# Shaping a minibinder for an acetoin dehydrogenase E2 subunit

The target comes from the Actinomyces acetoin dehydrogenase E2 subunit, a dihydrolipoyllysine-residue acetyltransferase, and may represent a single domain of it.

Target sequence: MPDRRYPDGHTVHTRDGSGPGIVLLNGCALAAVGWDEVIAALPGRRIIAVDRPGRRGTSCTALPTLAGETRFLADLLRQTGRGPVIVVAHSMAAFQAEALARTRPGLVAGVVLVDPAVTAGSRVRGRIGAELAWRAADLLLGHELVRRPVARIWRRGLKAQTVRPELIDTSRWRQTWASRQSLAAGTAEWMAFPAQAAELERLREAQKAPAPVGAVIVEAPPPVPLVEAAVLHASFAATRLRRLPGCRHLTMVDAPDQVAEEIRLAAEASAAQAPGAVRAD

Starting minibinder, 93 residues: MSEDVREVGYAIYSKGSRREAFKLYKRMGAKRFFDAVLRFLYERLSEDELDDMFRDLAAVARSKDREEVKRFFRKYGLKPLDDLADEFLDWLE

Backbone model:
């Protein structure tokens, strides 16, 4: 798939195809490789897979913000001019999907949330303190004696999140947890989680109405606390739940065909609601 | 871990008792209690029924109307929770 690197360190991988564009957004500490088998299960579809800074030879230079990531997506989609897209978001990227749908509804035709993160339990830390802590962590990750043990912890954490742990050790996956750049970026994203969750909560408070699109929520066990699930379901105009009991958190790795099926259904539903609906009278 | 769900099911469905439900609510607190109530439904309802439940719940959350909460409770067999309708709305926020 051709790719394009952006000045801020994002890399976007594209495949042309039919139907609405399908934007694939990685969860915290993950990369576009997590979507490989989902992409293979969507032949002929238009794909837009996003790697945040710290992947593909780029560096993360600051804690990512929800507004910043949302702005990048909005600018990317406006530049293509190919109509509204299906946004597919794993885990923490669910915050981006909802924020885009709320702030730029003309760009989003539908949403697929894959084992989405919730805002509950997020404690906002001082932003200056989080930035300083991350810069210290990034500096220390430059040293092999620090990086190697951290990489092992990260690798072990990834393996625990999938029923296919052997994939984490393949050369394609190793890049997500073995390099300084990937570890620094994943750390930045993890440290940014409470602030992004709080930013989304403020957006929800400012916009009483739900995001004006439908969302499919693909859920792996255990379920999030149901109060948080209820808040998430209330945040979209319509929702549908798909439970995948044999999966863990890396649901798109564990059940790529079932995730691809939900993406196809979302794309088909958006086409059926095409503008200029036929008048019966 | 399912102990909360089991206790809620017993108080609300087996006994059908407002008093027992209220006692359990006071002991567990709002967050733990209502999560267990919705988890009880989550474990028993089909995906199609859950789609309906979350749609109804979203409508209740938007309305902020205690009578809509009571209607939701009755639809899902939660009538013993009628006296907790305001607390349920507060929890949804």
């Amino acid at each position: 798939m051709p790719d394009r690197r952006y000045p801020d360190g994002h890399t976007v991988h594209t495949r042309d195809g039919s139907g609405p564009g399908i934007v694939l957004l990685n969860g915290c500490a993950l990369a576009a490789v997590g979507w490989d088998e989902v992409i293979a299960a969507l032949p002929g579809r238009r794909i837009i897979a996003v790697d945040r800074p710290g992947r593909r030879g780029t560096s993360c230079t600051a804690l990512p913000t929800l507004a910043g990531e949302t702005r990048f997506l909005a600018d990317l989609l406006r530049q293509t001019g190919r109509g509204p897209v299906i946004v597919v978001a794993h885990s923490m990227a669910a915050f981006q999907a909802e924020a885009l749908a709320r702030t730029r509804p003309g760009l989003v035709a539908g949403v697929v949330l894959v084992d989405p993160a919730v805002t509950a339990g997020s404690r906002v830390r001082g932003r200056i303190g989080a930035e300083l802590a991350w810069r210290a962590a990034d500096l220390l990750l430059g040293h092999e004696l620090v990086r190697r043990p951290v990489a092992r912890i990260w690798r072990r954490g990834l393996k625990a999140q999938t029923v296919r742990p052997e994939l984490i050790d393949t050369s394609r996956w190793r890049q997500t947890w073995a390099s300084r750049q990937s570890l620094a970026a994943g750390t930045a994203e993890w440290m940014a989680f409470p602030a992004q969750a709080a930013e989304l909560e403020r957006l929800r408070e400012a916009q009483k109405a739900p995001a004006p699109v439908g969302a499919v929520i693909v859920e792996a066990p255990p379920p999030v606390p149901l109060v948080e699930a209820a808040v998430l379901h209330a945040s979209f105009a319509a929702t549908r739940l798909r439970r995948l009991p044999g999966c863990r958190h890396l649901t798109m790795v564990d059940a790529p065909d079932q995730v691809a099926e939900e993406i196809r259904l979302a794309a088909e539903a958006s086409a059926a609601q095409a503008p200029g609906a036929v008048r019966a009278d | 871990m399912s102990e909360d769900v089991r206790e809620v099911g017993y108080a609300i469905y087996s006994k059908g008792s407002r008093r027992e439900a209220f006692k359990l609510y006071k002991r567990m607190g709002a967050k733990r209690f209502f999560d267990a109530v919705l988890r009880f439904l989550y474990e028993r309802l089909s995906e199609d029924e859950l789609d309906d439940m979350f749609r109804d719940l979203a409508a209740v959350a938007r309305s902020k109307d205690r009578e809509e909460v009571k209607r939701f409770f009755r639809k899902y067999g939660l009538k013993p929770l009628d006296d907790l309708a305001d607390e349920f709305l507060d929890w949804l926020e």

The site pairs a target helix, carrying L226, V227, A229, A230, H233 and A234, with a strand running from A238 to R243. The helix offers a mostly hydrophobic surface, while the strand offers backbone hydrogen bonds, L241 and several arginines. The binder meets them mainly through helices 3 and 4, with W91 reaching in from helix 7.

All structures here are computed, as is every gain or loss in binding, and none has been checked by experiment. Each variant is made from the parent, meaning the best design so far.

## Helices 3 and 4 beside the target strand

The first variant changes L to F at position 50, and predicted affinity falls sharply. In the parent, this helix 4 leucine rests against the target's L241. With phenylalanine, the binder can no longer be placed reliably on the target. A rigid ring may be too bulky for the space, and the leucine stays.

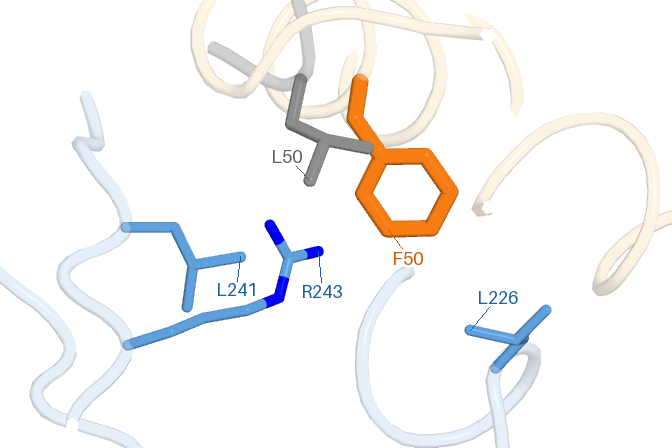
L to F at position 50 near target L226, L241 and R243, with the old side chain gray, the new one orange and target residues blue. Only one of the repeated predictions is pictured each time, with dashes for its possible hydrogen bonds; only those that persist from model to model count as bonds in the text.

With R to V at position 39, the design is expected to be a much stronger binder. Both side chains, on helix 3, only graze target L226, so local contacts do not explain the gain. The differences appear on helix 4, where binder D51 leaves target R240 and L241 to hydrogen bond with H233 and T239, and binder A58 loses contact with target A234. This variant becomes the parent.

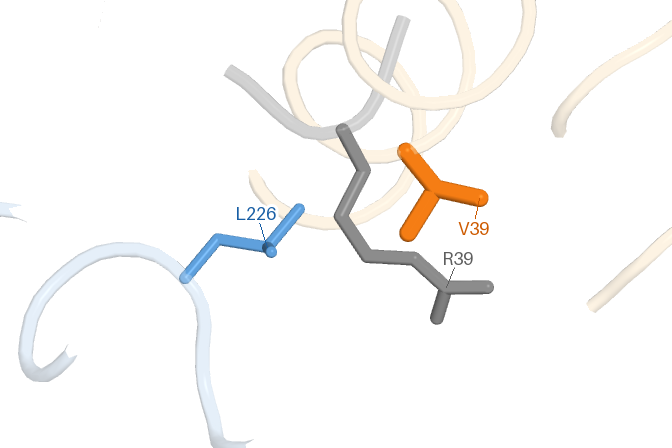
R to V at position 39, shown with target L226.

Combining Y to W at position 42 with D to H at position 51 is strongly disfavored by the calculation. On helix 3, W42 keeps the tyrosine's hydrogen bonds to target E219 and R243, but trades packing against E219 and L226 for P221. On helix 4, H51 bonds only to the backbone of target T239, whereas aspartate engages both H233 and T239. Binder F54 also loses contact with target A230. Either substitution could be responsible, and neither is kept.

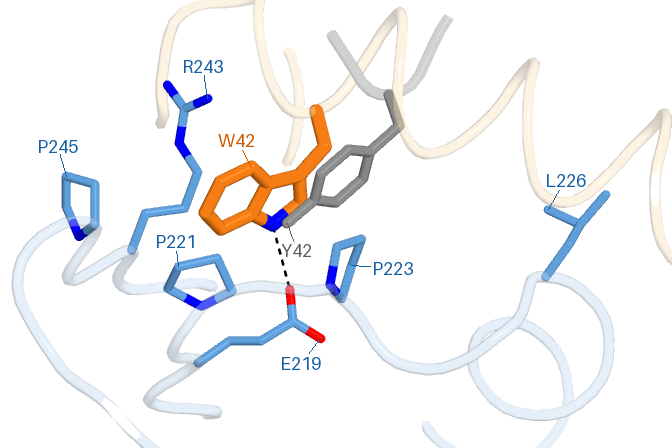
Y to W at position 42, among target E219, P221, P223, L226, R243 and P245.

## Helix 4 against the target helix

Changing L to M at position 57 makes predicted binding much weaker. The parent's L57 lies against target A230, while the methionine variant has no dependable docked structure. Both residues are hydrophobic, which suggests that leucine's branched shape suits this spot better than a longer, more flexible chain. The parent is unchanged.

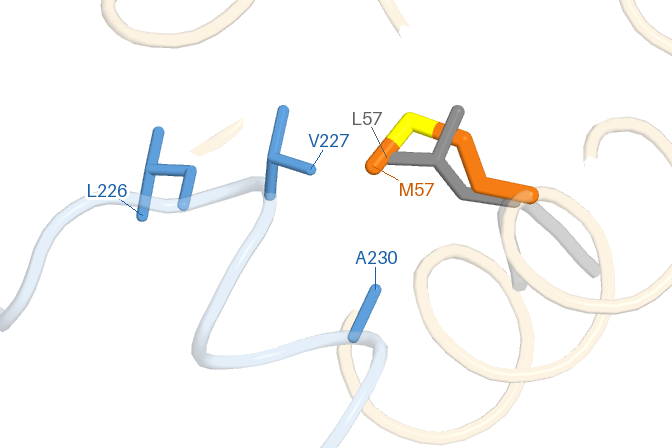
L to M at position 57, overlaid on the parent's pose beside target L226, V227 and A230.

The next variant changes F to L at position 54, and the modelled interface improves. Leucine touches the same target residues as phenylalanine: L226, A229, A230 and H233. Since the partners are unchanged, the advantage may lie in fit, with a smaller aliphatic group settling more easily over the alanines. L54 joins V39 in the parent.

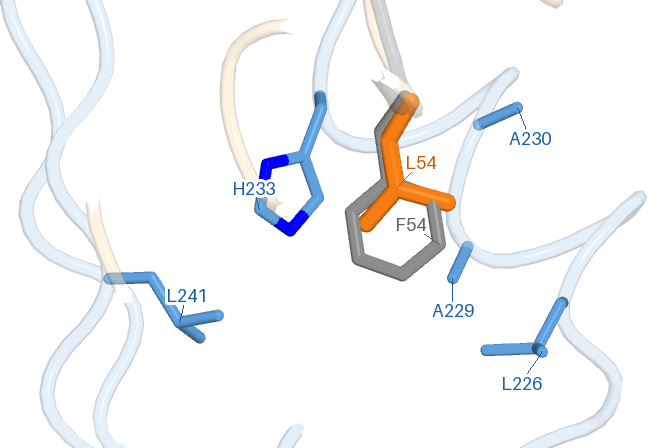
F to L at position 54, with target L226, A229, A230, H233 and L241.

## The interface rim and the surface beyond

Substituting K to R at position 70 leaves predicted affinity about the same. This position is on helix 5, where neither side chain makes lasting contact with the target. Exchanging positive residues away from the interface plausibly changes little, and the parent keeps K70.

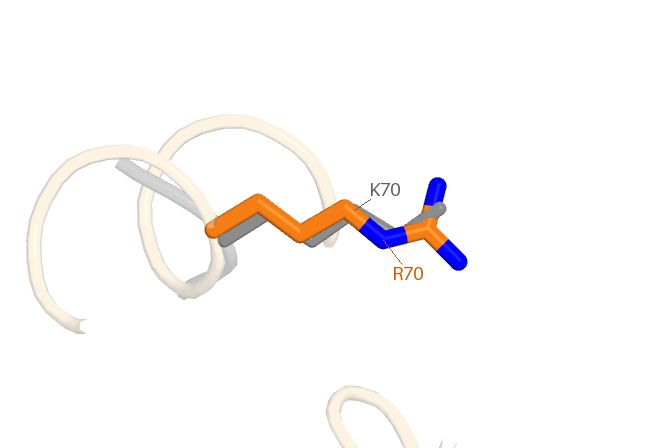
K to R at position 70, with no target residue near enough to draw.

For L to I at position 92, predicted binding is essentially unchanged. Either side chain reaches from helix 7 to target V227, so this hydrophobic contact seems to tolerate a shift in branching. L92 is retained.

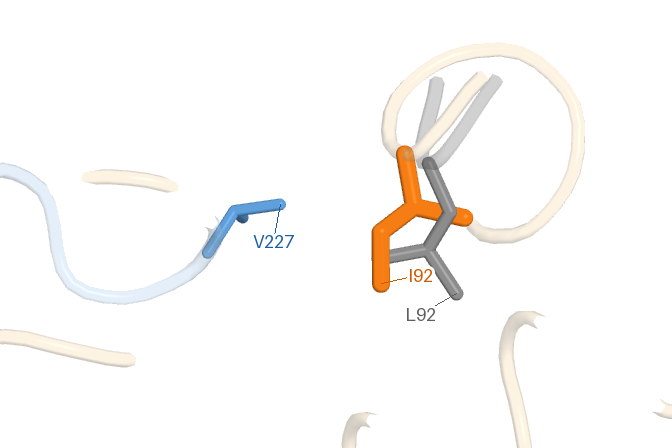
L to I at position 92, next to target V227.

Pairing L to I at position 45 with L to E at position 92 causes the modelled interface to deteriorate badly. In the parent, loop residue L45 uses its backbone to hydrogen bond with target R243, and L92 meets target V227. The variant yields no trustworthy complex. Glutamate may put a charge against a nonpolar surface, or isoleucine may strain the loop, but the effects cannot be separated. Both are dropped.

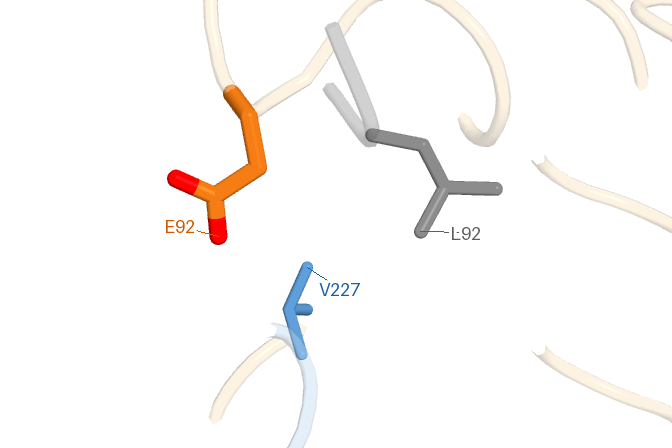
L to E at position 92, overlaid on the parent's pose beside target V227.

## Across the main binding face

A variant with E to N at position 47 and L to H at position 54 is expected to be a far weaker binder. The parent's E47, early in helix 4, lies along target L241, R242 and R243 and bonds to the R243 backbone, while L54 covers the target helix. The variant's placement is too uncertain to read new contacts. Removing a negative charge near arginines could hurt, as could burying a polar histidine. Neither substitution carries forward.

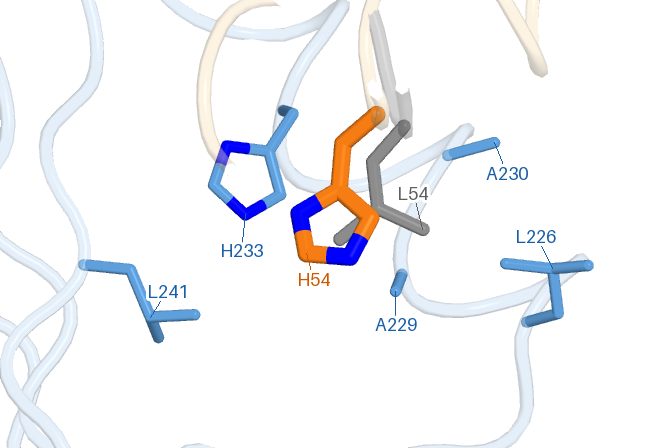
L to H at position 54, with target L226, A229, A230, H233 and L241.

When L to F at position 57 accompanies A to K at position 58, predicted affinity drops steeply. Both original residues touch target A230, and no convincing arrangement emerges for their replacements. Alanine lets helices approach closely, so enlarging both neighbors may crowd the contact, and lysine adds a charge as well. The parent stands.

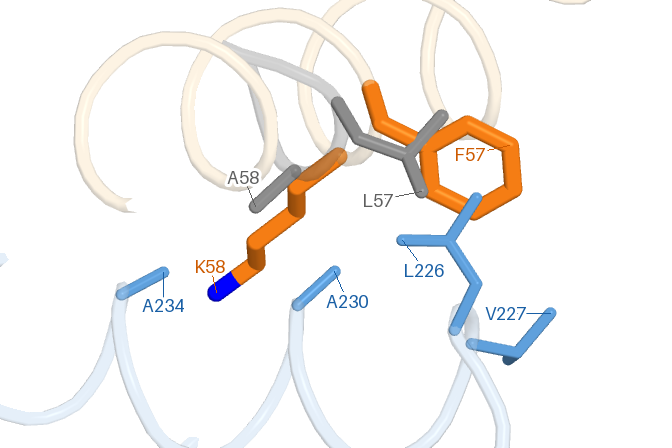
L to F at position 57 and A to K at position 58, near target L226, V227, A230 and A234.

Together, L to I at position 38 and D to Y at position 51 are heavily disfavored by the calculation. In the parent, L38 on helix 3 leans against target L226, and D51 hydrogen bonds with target H233 and T239. The variant has no reliable binding geometry. Like histidine earlier, tyrosine may be too large for position 51, although each ring arrives with another substitution that could be at fault. This pair is set aside.

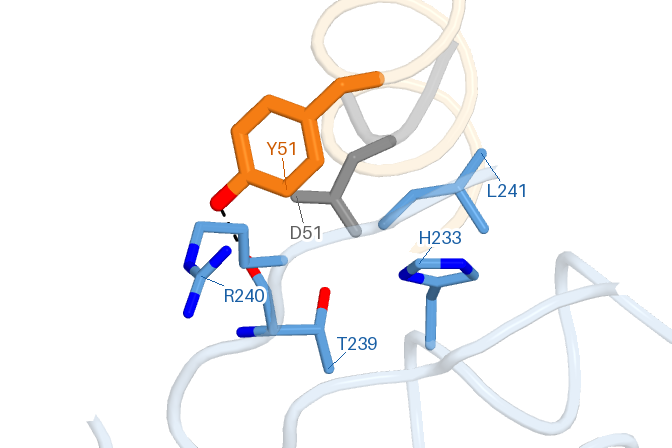
D to Y at position 51, with target H233, T239, R240 and L241.

With E to D at position 47 and D to V at position 51, predicted affinity rises. The shorter D47 gives up contact with target R242, keeps the hydrogen bond to the R243 backbone and adds a salt bridge with that arginine. V51 exchanges hydrogen bonds to target H233 and T239 for packing against R240 and L241. Elsewhere, binder Y42 loses contact with target E219, and binder R55 loses a bond to target T239.

A charge pair and nonpolar packing along the strand appear to outweigh those losses, though neither substitution can be credited alone. Both enter the parent.

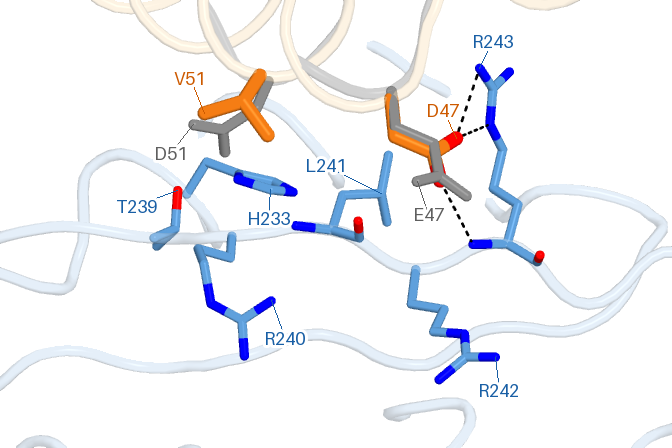
E to D at position 47 and D to V at position 51, beside target H233 and T239 through R243.

## The flanks of the binding face

Changing Y to F at position 42 gives much weaker predicted binding. The parent's Y42 nestles among target P223, L226 and R243, and its backbone bonds to R243. Phenylalanine lacks only the hydroxyl, yet the variant cannot be docked with confidence. That hydroxyl shows no hydrogen bond to the target in this parent, so the contacts leave the result unexplained. Y42 stays.

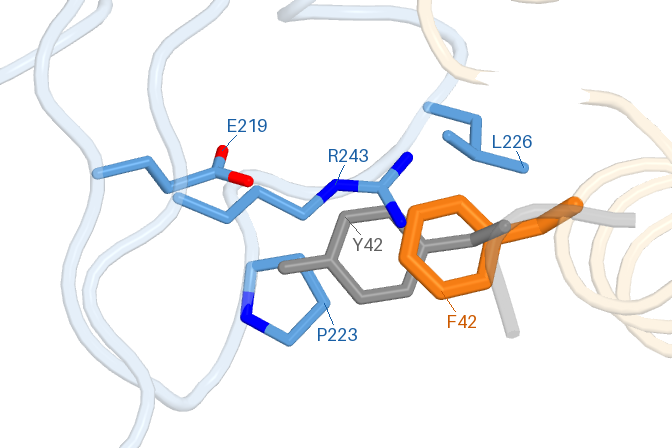
Y to F at position 42, with target E219, P223, L226 and R243.

A to Y at position 58 is neither clearly favored nor disfavored by the calculation. Alanine touches target A230, and tyrosine extends from helix 4 to V231 and A234 as well. There seems to be room for a large residue here, so bulk at position 58 is unlikely by itself to explain the earlier result with F57 and K58. The wider contact brings no predicted benefit, and A58 remains.

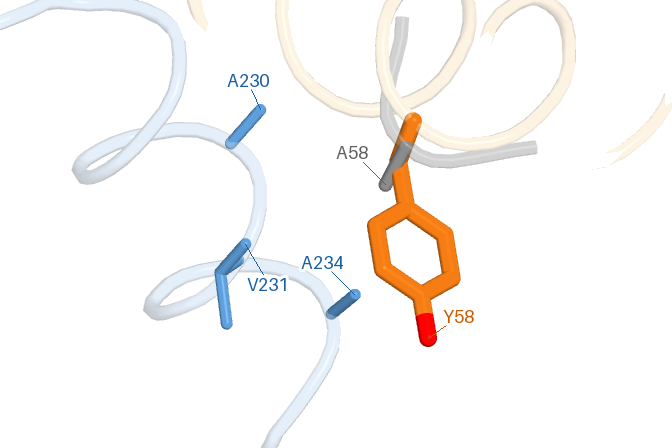
A to Y at position 58, alongside target A230, V231 and A234.

## What this target wants

The best design carries R to V at position 39, E to D at position 47, D to V at position 51 and F to L at position 54. Its interface is confidently modelled, and it is expected to be a much stronger binder than the starting design.

Final sequence: MSEDVREVGYAIYSKGSRREAFKLYKRMGAKRFFDAVLVFLYERLSDDELVDMLRDLAAVARSKDREEVKRFFRKYGLKPLDDLADEFLDWLE

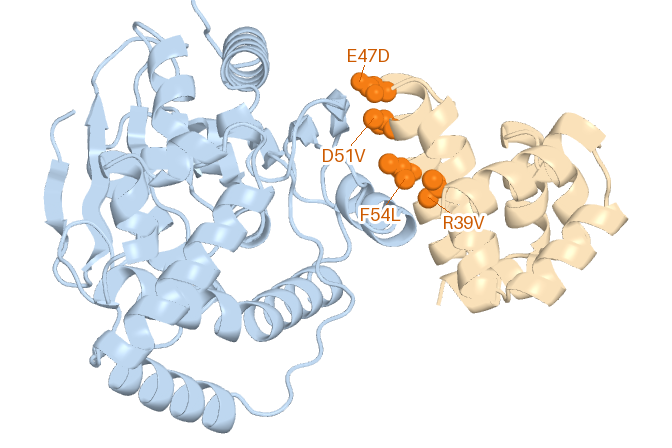
The final complex, with the target pale blue, the binder pale orange and side chains that differ from the start as orange spheres.

Against the target helix, the predictions favor hydrophobic side chains of a particular shape. Leucine is preferred over phenylalanine at binder position 54 and over methionine at 57. Binder L38 covers target L226, while W91 and L92 cover target V227. There is some latitude at position 92, which accepts isoleucine, and at 58, which accepts tyrosine. Valine is favored over arginine at 39, for reasons its own contacts do not reveal.

Along the target strand, the predictions favor binder D47 and V51 as a pair, a short acid for target R243 and a small hydrophobe for target R240 and L241. They also favor keeping the binder's Y42 and L50. Hydrogen bonds complete the modelled interface, from the binder backbone at 42 and 45 to target R243, and from binder R55 to the target backbone at H233, F236 and A237.

The clearest substitutions to avoid are phenylalanine at 42 or 50 and methionine at 57. Tryptophan at 42, rings at 51 or 57, histidine at 54 and glutamate at 92 are also suspect, though the calculation disfavors them only in combination with other substitutions.